Engineer: A loop proline, next to a phenylalanine, marks the site on our target, an HTH LytTR-type domain-containing protein from Paenibacillus. The binder is an antibody Fv.

Target: MIPIVNSQGSIMVVNISDIISISLLKGEIEIRTRTRRGRPLRSLNEYEQYLFPLGFEKASKSEIVNTNQIWRFCEQNQTLYFDKNRKIKGIKVSRRNQRNFKAL

Starting design: VH: QVQLQQWGAGLLKPSETLSLTCAVYGGSFSDSFWSWIRQPPGKGLEWIGEISKSGITLYNPSLKSRVTMSVDTSKNQFSLKVSSVTAADTAVYFCARFERRLQTMDVWGKGTTVTVSS VL: QSVLTQPPSASGTPGQRVSISCSGSSSLIGNNRVWWYQQLPGTAPKLLIFANSKRPSGVPDRFSGSKSGTSASLAISGLRSEDEADYYCAAADLNLATKVFGTGTKVTVL

Structure prediction before any mutation:
Amino acid sequence: MIPIVNSQGSIMVVNISDIISISLLKGEIEIRTRTRRGRPLRSLNEYEQYLFPLGFEKASKSEIVNTNQIWRFCEQNQTLYFDKNRKIKGIKVSRRNQRNFKAL
Amino acid sequence: QVQLQQWGAGLLKPSETLSLTCAVYGGSFSDSFWSWIRQPPGKGLEWIGEISKSGITLYNPSLKSRVTMSVDTSKNQFSLKVSSVTAADTAVYFCARFERRLQTMDVWGKGTTVTVSS
Amino acid sequence: QSVLTQPPSASGTPGQRVSISCSGSSSLIGNNRVWWYQQLPGTAPKLLIFANSKRPSGVPDRFSGSKSGTSASLAISGLRSEDEADYYCAAADLNLATKVFGTGTKVTVL
């Protein structure tokens, strides 16, 4: 369980298993699930250290992805998708990090 | 290929501290997580915990109060301590590599038998 | 408390198919990849299946894994005497930040 602060300043709690990604946006950190988003209460480095052994992986220097949430990696456009209908915005994988997702 | 060699004291009295060490050969210490698993005689496998190169740990909640892991990156070694042992801690103890990309324990040590006298 | 439940035993004659179930909560199996280990008597566990259904190099294709909902299954087709061993499923519980082995299944070849 990770506490996050949404855009309205309310604290809510998300399950680690429901997290899709952690992103650096305009110098600020955002945790996203399918239904929620918000800023974590601790530093990105603190959460990364616990999350990498739980199946999280770098997609780029600004994006960490829960590999358990990936539906498909499209090698043609280097994009991770999280549902068949593509309702969830895909995440682009940097060239340096593509090897992390090809075995999925 | 990566190999794990493990050692430590095999016979303990109740209340003593179990101490085991695992050395990593034939590969890099840097991108994996280093695990301890135990198996009591005739019983199943129990995950104890794991440690990263930087010293970040995850522990089995049932054992967390008595378990300490450490890493020595200069020697490519990681260690397990279990305090206040009882007969229930008698088991074969395995070290293993948790491979980050496969998300599984893919390389195992041969095991060390630890017996706690009654 | 995170538990992966397996039948304690399974048996078959040579050539038969044996299946081993592994059930757990949605936080274990529903949301996470399952792996399987074979443990021959007196030895360390050996990785048999990872990512629900993938075989490492050197594992025969008569071993297969699957997952549906909160249940996973290991199947051994063409059962051989050397398959007599203990088998464990395993998964991470992301919400408790822990890893869990199944209760174990002893496979006997009759």

How do they meet?

Analyst: The structures and all effects on binding are a prediction model's presumably sensible guesses, not measurements. Numbering is sequential along each chain; H: and L: mark the heavy and light chains, and target residues have no prefix.

That proline, P53, lies against H:F33 and H:L58, and its backbone hydrogen-bonds to L:K99. H:I56 rests on the helical Q49 and Y50, H:R100 forms a salt bridge with E57, and L:L94 and L:N95 cover N15 through S17.

Engineer: What does L:L94→F do as a first step?

Analyst: Computed binding goes down. This CDR-L3 leucine sits against I16 and S17. Phenylalanine keeps both and adds L54, but neighboring L:N95 loses its N15 contact and its hydrogen bonds to the I16 and S17 backbone. The ring may displace the loop. The starting design remains the incumbent, the best so far, on which each step builds.

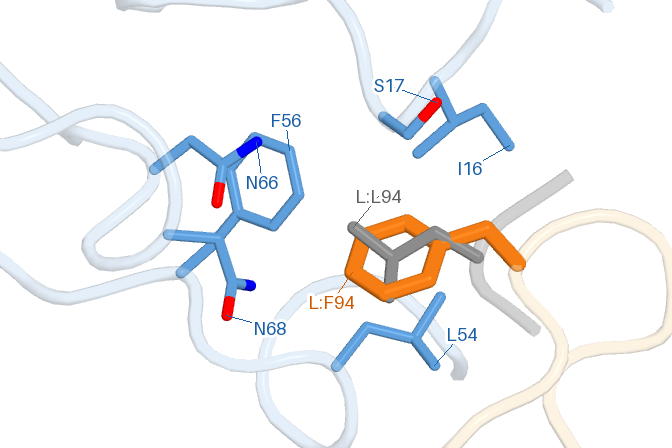
L:L94→F near I16, S17 and L54, with the old side chain gray, the new one orange and target residues blue. In every panel, a dashed line is a polar contact in that particular model; a bond that most other predictions lack is treated as absent in the text.

Engineer: And H:R101→T, in CDR-H3?

Analyst: Predicted binding is about the same. The arginine hydrogen-bonds to N100 but lies near the similarly charged R99, while threonine makes no lasting contact. Losing a bond and relieving a repulsion may cancel out. The mutation is not kept.

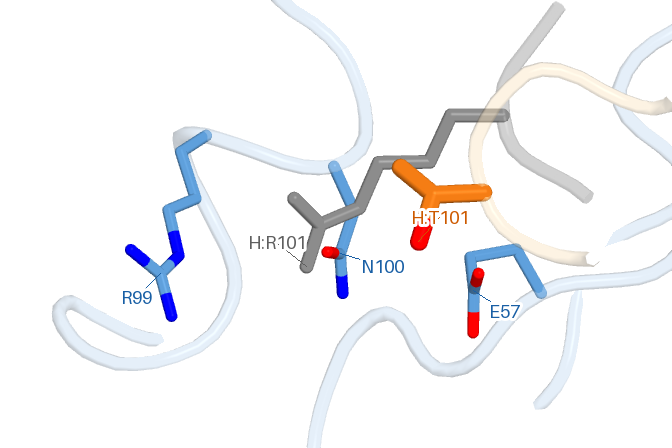
H:R101→T with E57, R99 and N100.

Engineer: How does H:I56→F fare?

Analyst: It is favored by the calculation and joins the incumbent. Both side chains lie against Q49 and Y50 from CDR-H2, but a broad aromatic ring plausibly fits the tyrosine better. Elsewhere, L:K54 gains a hydrogen bond to the L104 backbone, and L:N95 loses one to S17.

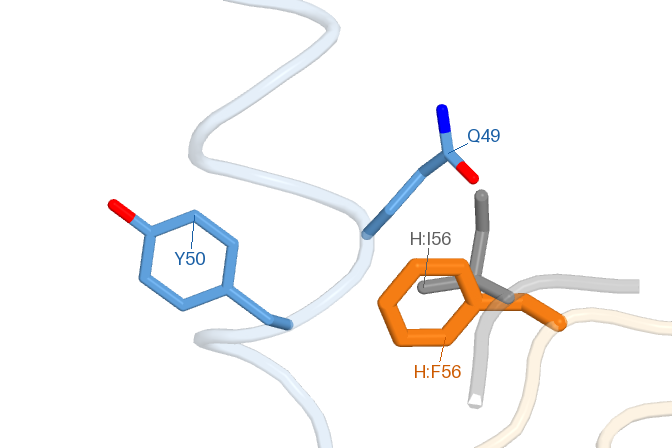
H:I56→F beside Q49 and Y50.

Engineer: What about H:F56→N / L:N95→T?

Analyst: The pair is predicted to weaken binding and is dropped. The small, polar H:N56 keeps Q49 but loses Y50, and L:T95 gives up the hydrogen bonds to the I16 and S17 backbone. H:L58 also leaves P53. New contacts of H:R101 with R99 and L:L94 with L54 apparently fail to compensate. Either mutation could be responsible.

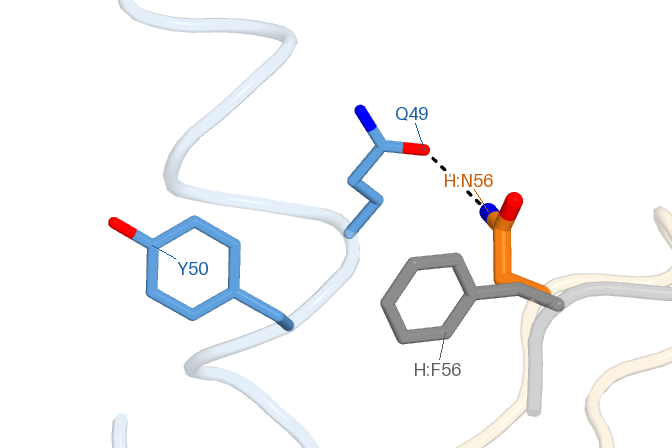
H:F56→N beside Q49 and Y50.

Engineer: What comes of H:R101→T / L:R33→N?

Analyst: Computed binding goes up, and both are carried forward. In CDR-L1, L:R33 only grazes T67, N68 and L104. The shorter asparagine hydrogen-bonds to the T67 backbone, rests against N68 and bonds to it through its own backbone. H:T101 sheds both the N100 bond and the repulsion with R99.

Meanwhile L:N31 gains hydrogen bonds to S17 and D18, and H:L58 reaches L54, while H:Q103, L:K54 and L:N95 lose bonds to the backbone of F52, A103 and S17, respectively. The closer CDR-L1 fit is a tempting explanation, since H:R101→T alone is neutral in the starting design, but neither mutation is isolated here.

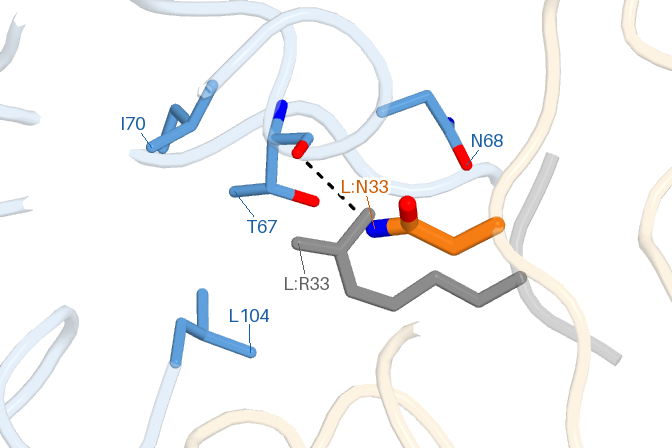
L:R33→N with T67, N68 and L104.

Engineer: And H:T101→V / L:N31→Y?

Analyst: The calculation disfavors it, so the incumbent stands. Valine gains contact with N100, while tyrosine stays against S17 without asparagine's hydrogen bonds to S17 and D18. Those bonds or the ring's bulk may matter, though the valine's effect cannot be separated out.

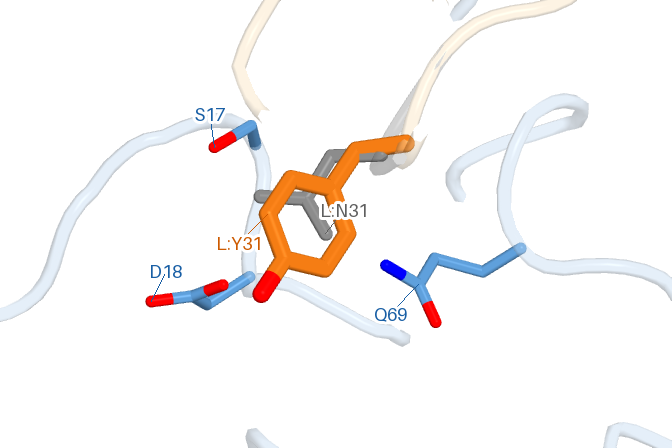
L:N31→Y with S17, D18 and Q69.

Engineer: How does L:L94→F behave on this incumbent?

Analyst: Computed binding falls sharply, and leucine stays. It already reaches I16, S17 and L54; the ring adds the target's F56. H:F56 also gains P53, and L:K54 gains L104. These added contacts do not explain the drop, although crowding is possible.

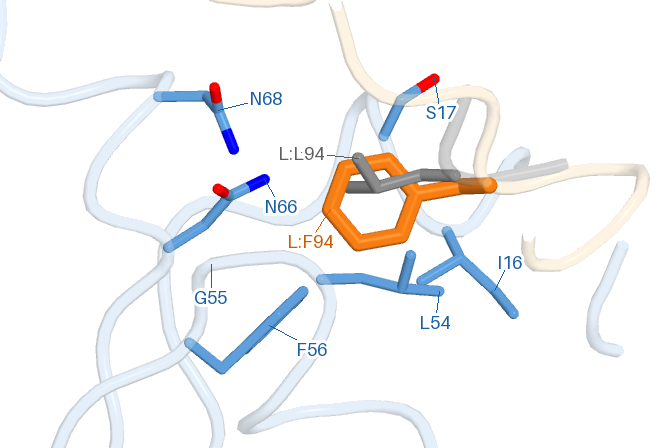
L:L94→F among the target's I16, S17, L54 and F56.

Engineer: What does H:F33→I do?

Analyst: It is predicted to weaken binding greatly and is set aside. The CDR-H1 phenylalanine spans F52 and P53, whereas isoleucine reaches only P53. Hydrophobicity alone seems insufficient: a flat ring can meet both the proline and its aromatic neighbor.

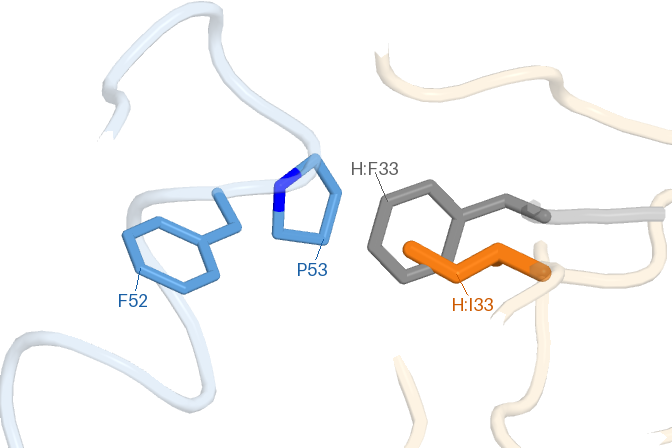
H:F33→I beside F52 and P53.

Engineer: And H:L58→E, in CDR-H2?

Analyst: That is strongly disfavored by the calculation. Leucine nestles against Y50, P53 and L54, while glutamate merely brushes Y50, probably because a charge is costly to bury on this nonpolar patch. H:F98 gains contact with P53, L:A97 with L54, and L:N33 adds a hydrogen bond to N68, yet the incumbent holds.

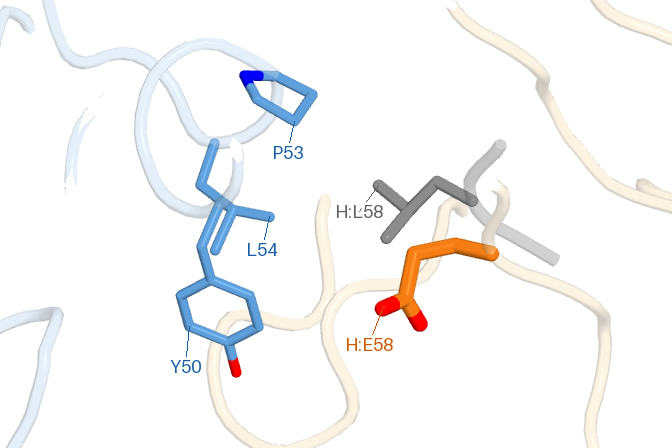
H:L58→E with Y50, P53 and L54.

Engineer: What happens with H:E50→D?

Analyst: Computed binding is essentially unchanged, and glutamate stays. Either acid only skims P53, so shortening the side chain while keeping its charge presumably matters little. L:N95 regains hydrogen bonds to the S17 backbone and side chain, without evident benefit.

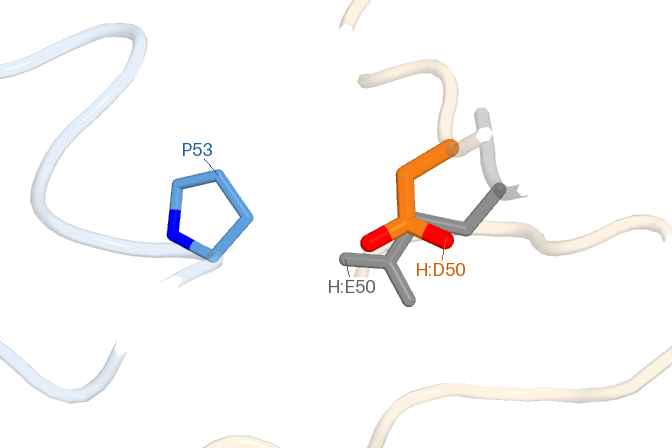
H:E50→D near P53.

Engineer: How about L:N33→E?

Analyst: Predicted binding drops steeply, and the mutation is discarded. Asparagine engages the T67 backbone and N68, but the glutamate variant cannot be placed reliably on the target, so its contacts are unknown. A longer, charged side chain that cannot donate a hydrogen bond may suit this spot poorly.

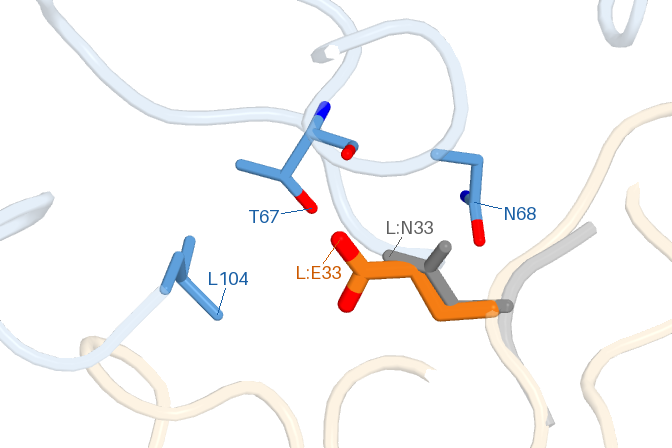
L:N33→E, laid onto the earlier design's pose, with T67, N68 and L104.

Engineer: And H:R100→N?

Analyst: The calculation heavily disfavors it, so arginine remains. A short, neutral asparagine cannot replace the salt bridge to E57. That is the likely cause, but this complex too is so uncertain that no new contacts can be read.

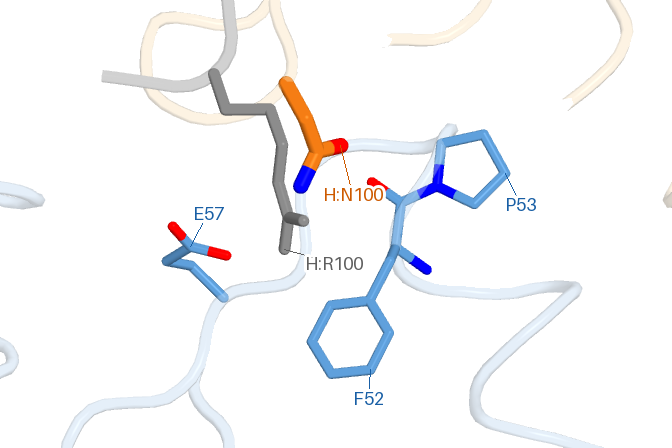
H:R100→N with F52, P53 and E57.

Engineer: What follows from L:N31→A / L:N32→S?

Analyst: The pair is predicted to strengthen binding and enters the incumbent. Alanine surrenders the hydrogen bonds to S17 and D18, and L:S32, like the asparagine before it, hardly meets the target. L:N95, however, recovers its bonds to the S17 backbone and side chain, while L:L94 leaves L54.

Smaller CDR-L1 residues may let CDR-L3 settle. Still, the same bonds return with H:E50→D for no gain, so they are an incomplete explanation, and neither mutation earns sole credit.

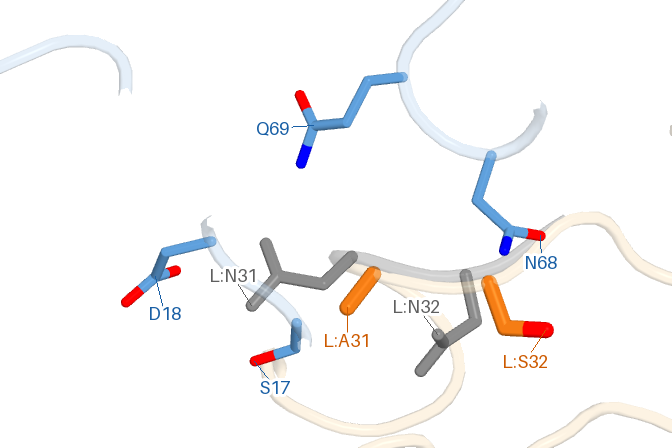
L:N31→A / L:N32→S with S17, D18 and N68.

Engineer: What about L:A51→F / L:L94→F?

Analyst: Computed binding goes far down, and neither is kept. In CDR-L2, L:F51 touches L104 just as alanine does, and L:K54 joins it. L:F94 extends beyond I16 and S17 to L54 and N68, while L:N95 loses N15 and its bonds to the I16 and S17 backbone. This step alone cannot divide the blame.

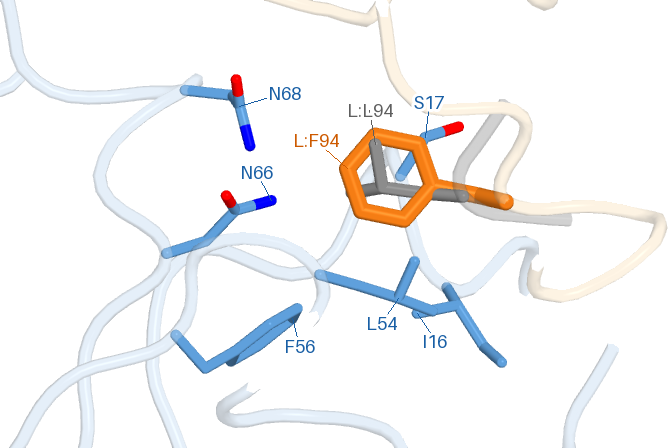
L:L94→F, from the paired mutations, with I16, S17, L54 and N68.

Engineer: And L:L94→F by itself, on the same incumbent?

Analyst: It is predicted to weaken binding severely, even without L:A51→F, and is rejected. The ring again adds L54 and N68. L:N95 loses N15 and its bond to the I16 backbone, and H:L58 loses L54. The extra bulk seems to gain contacts at its neighbors' expense.

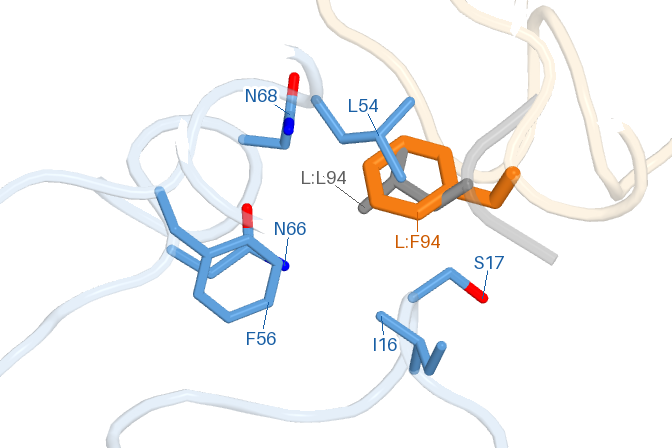
L:L94→F with I16, S17, L54 and N68.

Engineer: Which design is best overall?

Analyst: The one carrying H:I56→F / H:R101→T / L:N31→A / L:N32→S / L:R33→N. Its computed binding is far better than the starting design's, and its interface is confidently predicted.

Final design: VH: QVQLQQWGAGLLKPSETLSLTCAVYGGSFSDSFWSWIRQPPGKGLEWIGEISKSGFTLYNPSLKSRVTMSVDTSKNQFSLKVSSVTAADTAVYFCARFERTLQTMDVWGKGTTVTVSS VL: QSVLTQPPSASGTPGQRVSISCSGSSSLIGASNVWWYQQLPGTAPKLLIFANSKRPSGVPDRFSGSKSGTSASLAISGLRSEDEADYYCAAADLNLATKVFGTGTKVTVL

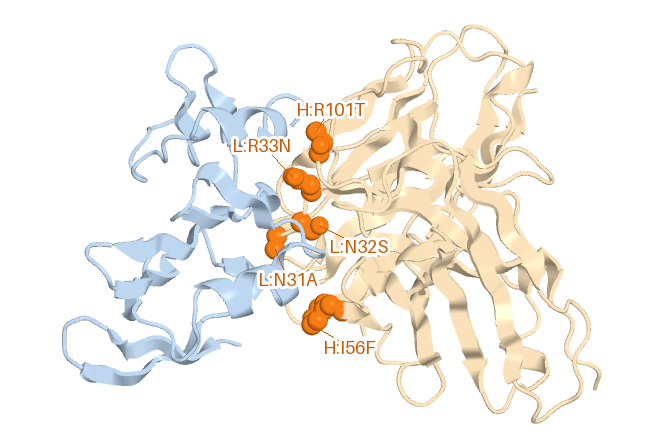
The final complex, with the target pale blue, the binder pale orange and side chains that differ from the start as orange spheres.

Engineer: So what does this target want from a binder?

Analyst: The predictions favor nonpolar cover from Q49 to L54: aromatic H:F33 over F52 and P53, aromatic H:F56 on Q49 and Y50, and H:L58 on P53 and L54. Beside these, they favor the long, positive H:R100 opposite E57. H:Q103 and L:K99 bond to the G55 and P53 backbone, though no step varies them.

On the light chain, they favor compact residues: neutral L:N33 at T67 and N68, L:L94 on I16 and S17, and probably L:N95 bonding to the backbone there. Small L:A31 and L:S32 are favored as a pair, while H:E50→D and H:R101→T matter little alone.

They disfavor acids in place of H:L58 or L:N33, loss of the H:F33 ring or the H:R100 charge, and phenylalanine in place of L:L94, even though it touches more of the target.